The target is an Arm DNA-binding domain-containing protein from Aeromonadaceae.

Target sequence, possibly a single domain: MGSIRSREGKLFFDFHYQMIRCREQTLLKDTKLNRCKLEKIMGEIDGAIRLGRFIYRDYFPNSKRCAQFDQCDVATQQLIASQPESPSLISNMCHRRCKNDPLTPE

Starting nanobody, numbered sequentially rather than by an antibody scheme: QVQLVESGGGLVQSGDSLRLSCTASGRSIKLYNLGWYRQAPGKRRELVADIDYEGGTNYADSVKGRFTISRDNTKDTVYLQMNSLKPEDTAVYYCNAEHFLQGPDYWGKGTQVTVSS

Here is the predicted structure of the unmutated complex.
């Protein structure tokens, strides 16, 4: 359910992960070709989130948000290494086990 | 941070083949453009071959038809198959990775390739 948006002629990702709105700026100019490429990547992110296989740092390694998701994503990485095709149960566990997630400041 | 480790370098004779590998540790290479560069003593570093995140390749004229770059994203590894090696190919070979969306790039420490006549 994420989208590719433009600001000042450059493209960025706008999506939700773990109930947190994430905006990730890219270096790419807003062109038809670049939008097509980023829409494919956004589709991969949406699918990976749905399947519980999304690793934030694999897509946005230089984002300051990586620290917010790293602990939860470590569990996902371990599951992928052991069961590369069916991670859905672990995604639910990671979400529950991440209740001390620093992205929920309340 | 990506750490790149090259392997497969060595001393070979003219006409031999050699395969270089570069493995990224701790990170998926899925969205990285990857490349091999080389530097002979006293010379500037030059591009040998690159492969983008979608699999598109590009080669220096001096190696076209002899070298093949490939990638295996499941092993986080990029390869350089070097056939029909010549003494002119003698250099330190460096792996490079640049994230498609959000630079910067990263470099390996290099692996020595020496081709004797």
């Amino acid at each position: 359910m994420g989208s590719i948006r433009s600001r000042e002629g450059k493209l960025f990702f706008d999506f939700h992960y773990q109930m947190i709105r994430c905006r990730e700026q890219t270096l790419l100019k807003d062109t038809k070709l670049n939008r097509c490429k980023l829409e494919k990547i956004m589709g991969e992110i949406d699918g990976a989130i749905r399947l519980g296989r999304f690793i934030y740092r694999d897509y946005f390694p230089n984002s300051k948000r990586c620290a917010q998701f790293d602990q939860c994503d470590v569990a996902t990485q371990q599951l992928i290494a052991s069961q590369p095709e069916s991670p859905s149960l672990i995604s639910n566990m990671c979400h529950r086990r991440c209740k001390n997630d620093p992205l929920t400041p309340e | 941070q990506v750490q790149l480790v090259e392997s497969g370098g060595g001393l070979v004779q003219s006409g031999d083949s050699l395969r270089l590998s570069c493995t990224a540790s701790g990170r998926s290479i899925k969205l990285y453009n990857l490349g091999w560069y080389r530097q002979a003593p006293g010379k500037r570093r030059e591009l040998v071959a690159d492969i983008d995140y979608e699999g598109g390749t590009n080669y220096a004229d001096s190696v076209k038809g002899r070298f093949t770059i490939s990638r295996d994203n499941t092993k986080d590894t990029v390869y350089l198959q070097m056939n029909s090696l010549k003494p002119e190919d003698t250099a330190v070979y460096y792996c490079n990775a640049e994230h498609f969306l959000q630079g910067p790039d990263y470099w390996g420490k290099g692996t020595q390739v020496t081709v004797s006549s």

All structures and binding outcomes here are computer predictions, not measurements.

The first design puts serine in place of the nanobody's Lys30 (CDR1) and asparagine in place of Gln102 (CDR3), and predicted binding is much weaker. Lys30 originally hydrogen-bonds to and lies against target Tyr59, while Gln102 reaches the target's Gln25 backbone and Phe60. Both replacements are shorter, but the model finds no reliable pose, so neither can be singled out. The starting nanobody remains the running best.

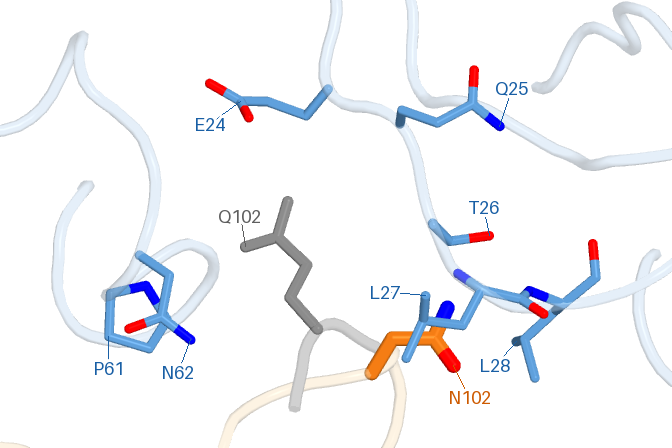
Asparagine in place of Gln102, overlaid on the earlier pose near target Gln25, Leu27 and Asn62, with the old side chain gray, the new one orange and target residues blue. Throughout, dashed lines are the polar contacts of just the one model drawn; a bond that most other predictions lack is treated as absent in the text.

With leucine in place of Lys30, the modelled interaction gets stronger. The hydrogen bond to target Tyr59 goes, but leucine still rests on that residue and adds target Asp58 and Ile90. Nonpolar packing seems to be worth more here than lysine's polar tip. Nearby, the binder's Arg27 trades its packing on target Arg57 for contacts with Pro61 and Asn62, and binder Tyr32 also meets Pro61. Leu30 is carried forward.

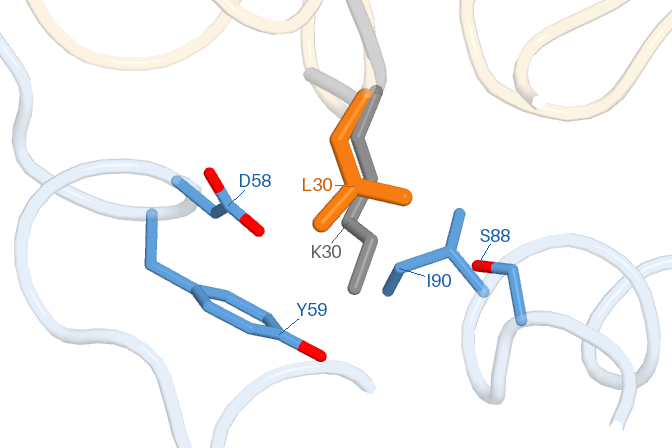
Leucine in place of Lys30 by target Asp58, Tyr59 and Ile90, with the old binder overlaid on the new pose.

Phenylalanine in place of Leu101, in CDR3, is predicted to stabilize the complex. Leucine already sits among target Phe13, Thr26, Leu38 and Phe60, with a backbone-to-backbone hydrogen bond to target Leu27. The ring keeps all of this and adds target Leu28. It probably fits this largely hydrophobic pocket better, enough to outweigh the lost bond between binder Gln102 and the target's Gln25 backbone. Phe101 joins the running best.

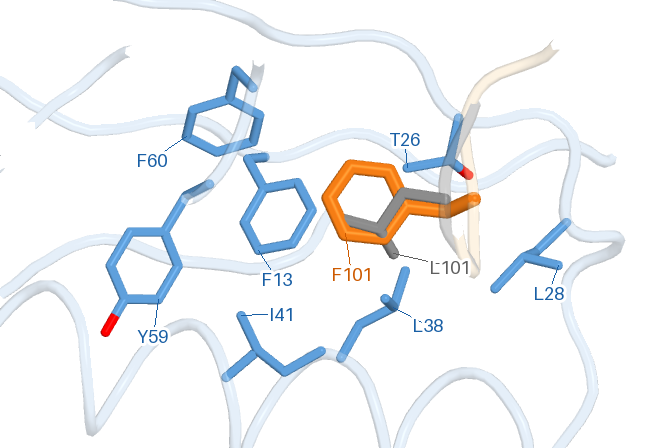
Phenylalanine in place of Leu101 among target Phe13, Thr26, Leu28, Leu38 and Phe60.

Methionine in place of Phe101 comes out far behind in the prediction. It keeps the backbone bond and most of the pocket contacts, and binder Gln102 regains its hydrogen bond, but target Leu28 slips out of reach. A flexible chain may fill the space less snugly than a flat ring, so being hydrophobic appears insufficient. Phe101 stays.

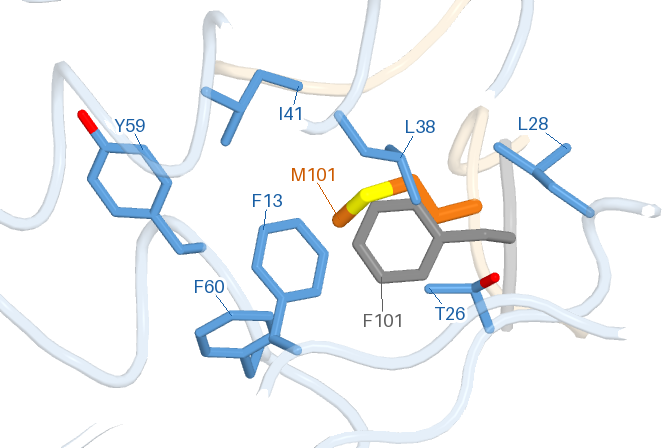
Methionine in place of Phe101 among target Phe13, Thr26, Leu28, Leu38 and Phe60.

Further along CDR3, methionine in place of Gly103 leaves predicted binding about the same. The backbone still hydrogen-bonds to target Asn62, the new side chain lies on target Leu27, and binder Gln102 picks up target Phe60. The added contacts bring no evident gain, and the running best keeps glycine.

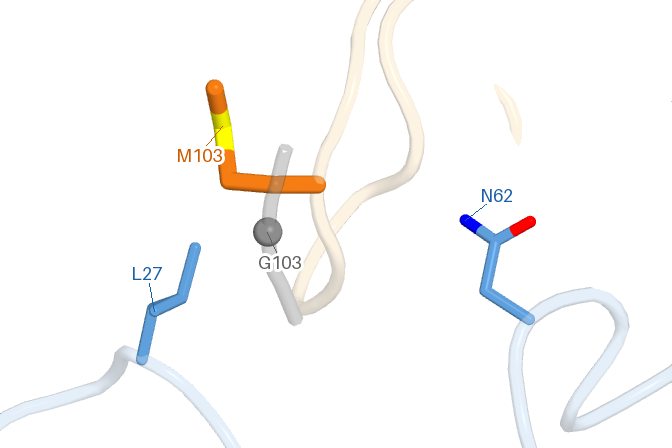
Methionine in place of Gly103 beside target Leu27 and Asn62.

Glutamate in place of Arg27, in CDR1, makes no appreciable difference to the modelled interaction. Arginine sits near the like-charged target Arg57, and glutamate turns that pairing into a salt bridge while staying against target Pro61. However, it loses arginine's hydrogen bonds to the target's Pro61 backbone and Asn62. The gain and losses may cancel, and the replacement is not kept.

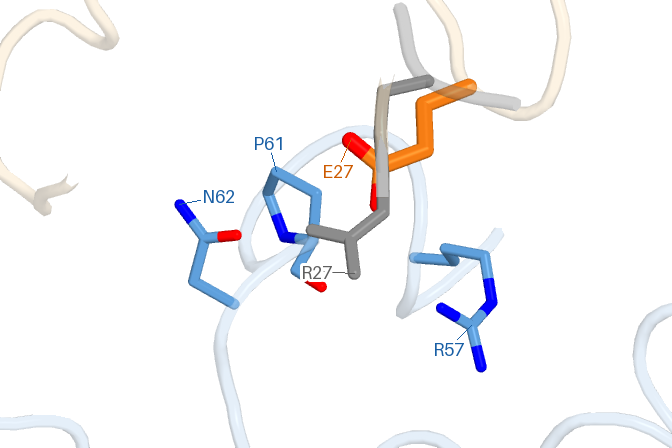
Glutamate in place of Arg27 near target Arg57, Pro61 and Asn62.

Isoleucine in place of Leu30, together with tryptophan in place of Phe100 in CDR3, is expected to reduce affinity sharply. Leu30 rests on target Tyr59, whereas isoleucine makes no lasting contact. Tryptophan keeps phenylalanine's contacts with target Leu28, Lys37 and Leu38 but misses Ile41. The binder's Leu31 and Tyr53 also leave Ile41, and its Glu54 loses a salt bridge to target Lys40. Although binder Gln102 gains hydrogen bonds, the grip on this target helix seems to loosen. Either replacement could be responsible, and both are dropped.

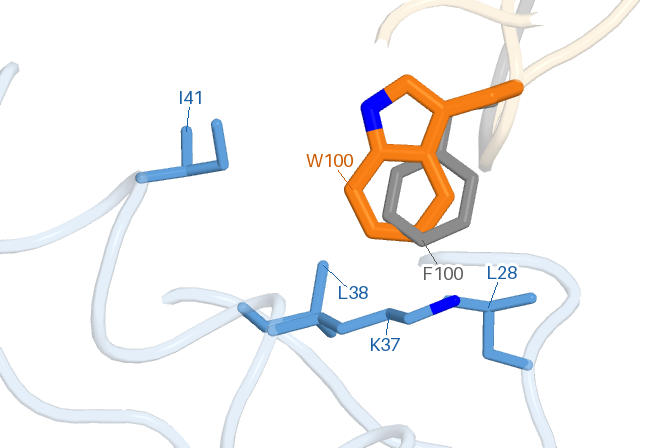
Tryptophan in place of Phe100 by target Leu28, Lys37, Leu38 and Ile41.

Predicted binding is stronger with leucine in place of Pro104, in CDR3. Proline only grazes target Asn62, while leucine lies against both Pro61 and Asn62. Binder Gln102 gains target Phe60, though binder Gly103 loses its backbone bond to Asn62. A side chain that reaches farther along this target loop plausibly explains the gain, and removing proline may also let CDR3 settle differently. This design becomes the running best.

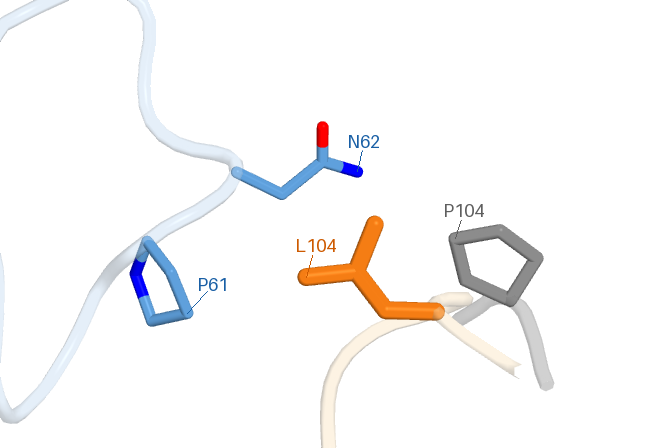
Leucine in place of Pro104 beside target Pro61 and Asn62, with the old binder overlaid on the new pose.

In CDR2, lysine in place of Tyr53 is predicted to destabilize the complex substantially. Tyrosine leans on target Ile41, but lysine only brushes that residue and target Glu44, forming no salt bridge. The ring probably covers the nonpolar Ile41 in a way that a thin, flexible chain cannot. Tyr53 is retained.

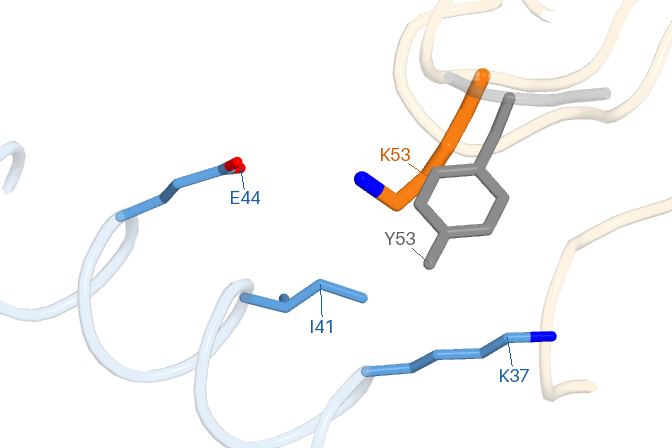
Lysine in place of Tyr53 near target Lys37, Ile41 and Glu44.

A design with threonine in place of Tyr32 (CDR1) and tryptophan in place of Phe101 falls far behind in the prediction. In the running best, Tyr32 touches target Pro61 and Phe101 occupies the hydrophobic pocket. The new design has no dependable pose, so contacts cannot show whether the smaller residue, the larger one or their combination is at fault. Neither is kept.

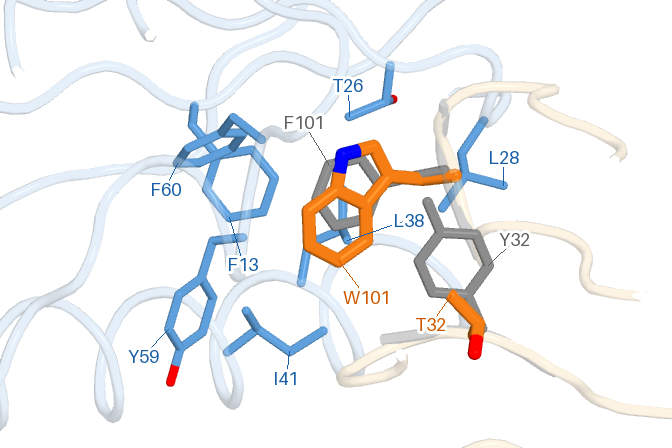
Tryptophan in place of Phe101, in the design that also carries Thr32, with target Phe13, Leu28, Leu38 and Phe60.

Valine in place of Arg27, paired with histidine in place of Leu104, is expected to enhance affinity. Valine removes the positive charge near target Arg57 and barely reaches target Pro61, which arginine rested on. Histidine gives up leucine's contact with Pro61 but stays against target Asn62 and hydrogen-bonds to it, a good match for an amide side chain. Elsewhere, binder Phe101 gains target Ile41 and binder Gln102 gains Pro61, while binder Phe100 loses target Leu38. The credit cannot be divided between the replacements, and both enter the running best.

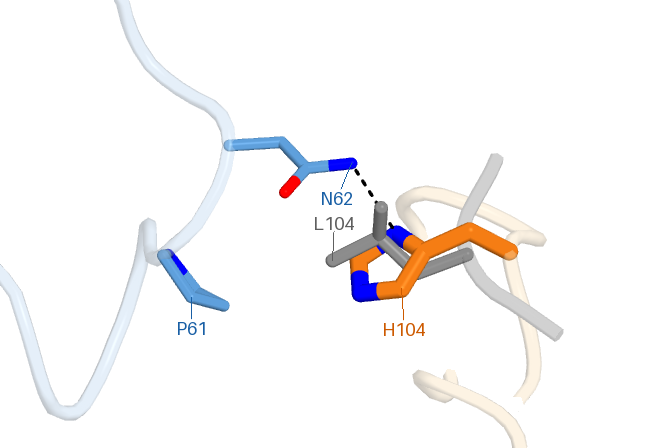
Histidine in place of Leu104 beside target Pro61 and Asn62.

With asparagine in place of Phe100, the modelled interaction gets weaker. The ring spans target Leu28, Lys37 and Ile41, whereas asparagine leaves only a backbone hydrogen bond to Lys37. That bond apparently cannot make up for uncovering the nonpolar surface, so Phe100 stays.

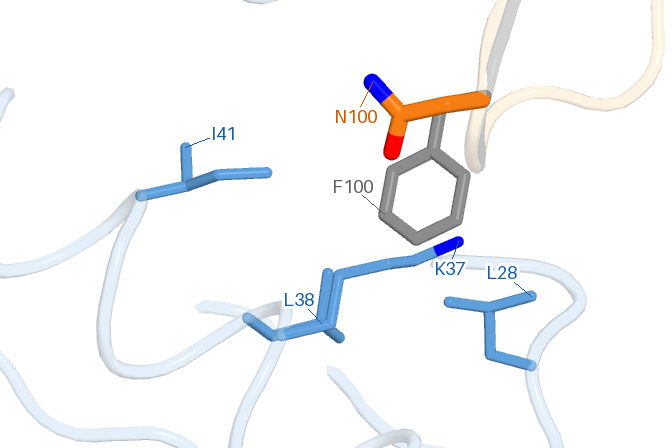
Asparagine in place of Phe100 by target Leu28, Lys37, Leu38 and Ile41.

Serine in place of Phe101 makes predicted binding much weaker. It keeps target Thr26, Leu28 and the backbone bond to Leu27, but loses Phe13, Leu38, Ile41 and Phe60. Its neighbours shift too: binder His99 loses a hydrogen bond to the target's Tyr59 backbone, Gln102 leaves target Phe60, and Phe100 swaps target Lys37 for Leu38. A small polar residue likely leaves the pocket underfilled and the loop poorly anchored. The running best is unchanged.

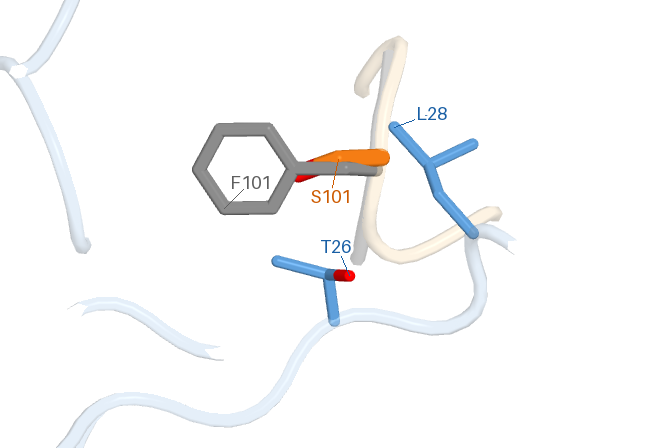
Serine in place of Phe101 near target Thr26 and Leu28, with the old binder overlaid on the new pose.

Combining tryptophan in place of Leu30 with glycine in place of Phe100 is predicted to destabilize the complex greatly. Tryptophan keeps leucine's contacts with target Asp58 and Tyr59, adding Met93 and a hydrogen bond to the Asp58 backbone. Glycine loses target Lys37 and Ile41 and scarcely meets Leu28. The binder moves, taking its Ser28 off Asp58 and its Gln102 off target Asn62. Losing the Phe100 ring is a plausible cause, given the asparagine result, but Trp30 is untested alone. Both are discarded.

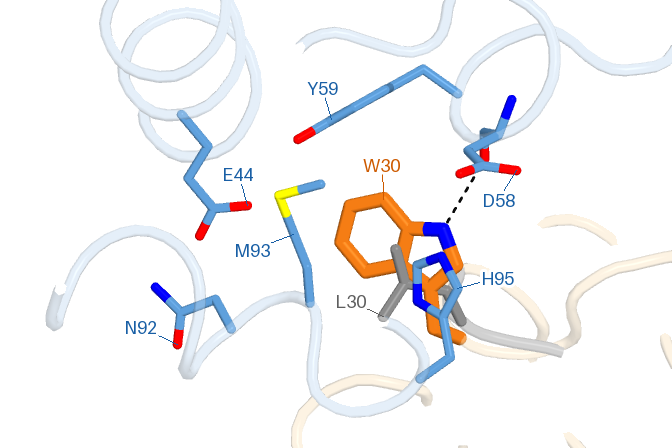
Tryptophan in place of Leu30 near target Asp58, Tyr59 and Met93, with the old binder overlaid on the new pose.

Leucine in place of His99, in CDR3, comes out a long way behind in the prediction. Both residues lie against target Pro61, but leucine's side chain cannot make histidine's hydrogen bond to the target's Tyr59 backbone. The pose changes: binder Leu30 leaves target Asp58 and Tyr59, and binder Tyr32 leaves Pro61, while binder Tyr106 gains a hydrogen bond to target Asn62. This suggests that histidine helps align the nanobody on that stretch, and it is kept.

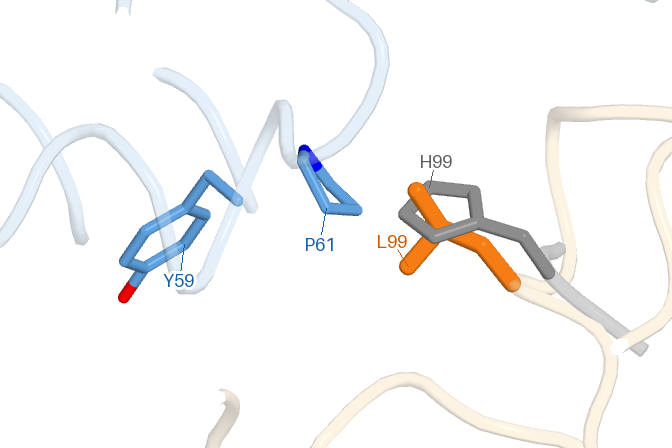
Leucine in place of His99 beside target Tyr59 and Pro61.

Methionine in place of Tyr53 is expected to reduce affinity. Where tyrosine rests on target Ile41, methionine only skims Ile41 and target Cys94, and binder Leu30 loses target Asp58. The drop is smaller than with lysine, perhaps because methionine is nonpolar, but neither flexible chain reproduces the ring's packing. Tyr53 remains.

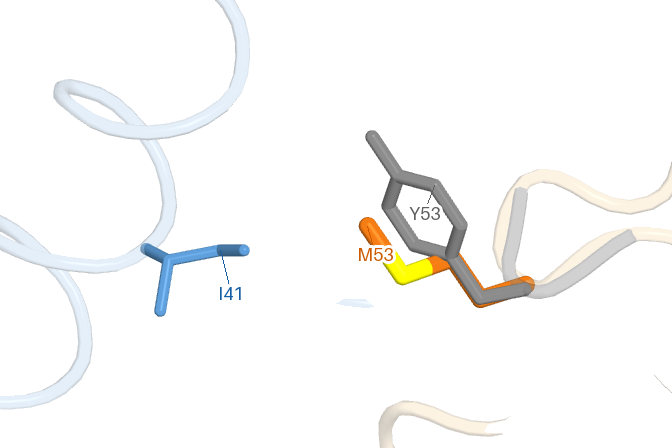
Methionine in place of Tyr53 near target Ile41, with the old binder overlaid on the new pose.

With tryptophan in place of Phe101, this time alone, predicted binding is weaker. Tryptophan touches the same target residues as phenylalanine and keeps the backbone bond to target Leu27. The only loss is between binder Leu30 and target Asp58, so the contacts explain little. The larger ring may simply fit less comfortably, and Phe101 stays.

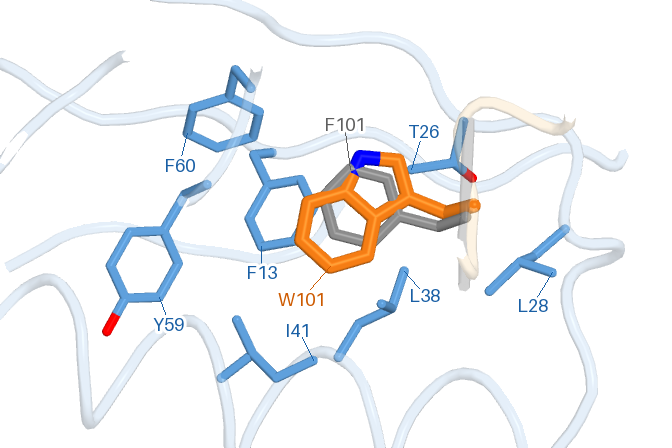
Tryptophan in place of Phe101 among target Phe13, Leu28, Leu38, Ile41 and Phe60.

The best design overall carries Val27, Leu30, Phe101 and His104. Its predicted binding is much stronger than the starting nanobody's, and its interface is modelled with confidence.

Final sequence: QVQLVESGGGLVQSGDSLRLSCTASGVSILLYNLGWYRQAPGKRRELVADIDYEGGTNYADSVKGRFTISRDNTKDTVYLQMNSLKPEDTAVYYCNAEHFFQGHDYWGKGTQVTVSS

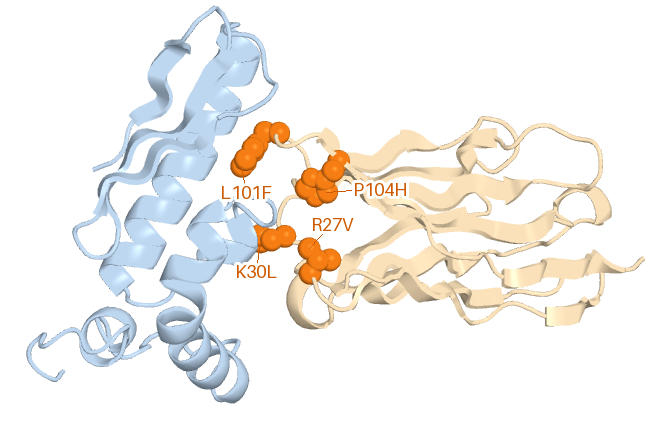
The final complex, with the target pale blue, the nanobody pale orange and the side chains that differ from the start as orange spheres.

For this target, the predictions favor a hydrophobic anchor of the right shape at binder position 101, in the pocket formed by target Phe13, Thr26, Leu28, Leu38, Ile41 and Phe60. Phenylalanine does better there than leucine, methionine, serine or tryptophan. They also favor keeping the rings of binder Phe100 and Tyr53 against the target helix around Ile41, where binder Leu31 and the salt bridge from binder Glu54 to target Lys40 add contacts not tested directly.

Along the target's Asp58 to Asn62 stretch, the predictions favor leucine at binder position 30, the hydrogen-bonding His99, and a residue at 104 that reaches Asn62, either leucine or histidine (tested only alongside Val27). Binder positions 27 and 103 look more tolerant, and an added salt bridge or contact there does not by itself improve predicted binding. The changes to avoid are small polar residues at 100 or 101, oversizing 101, flexible chains at 53 and giving up the hydrogen bond at 99.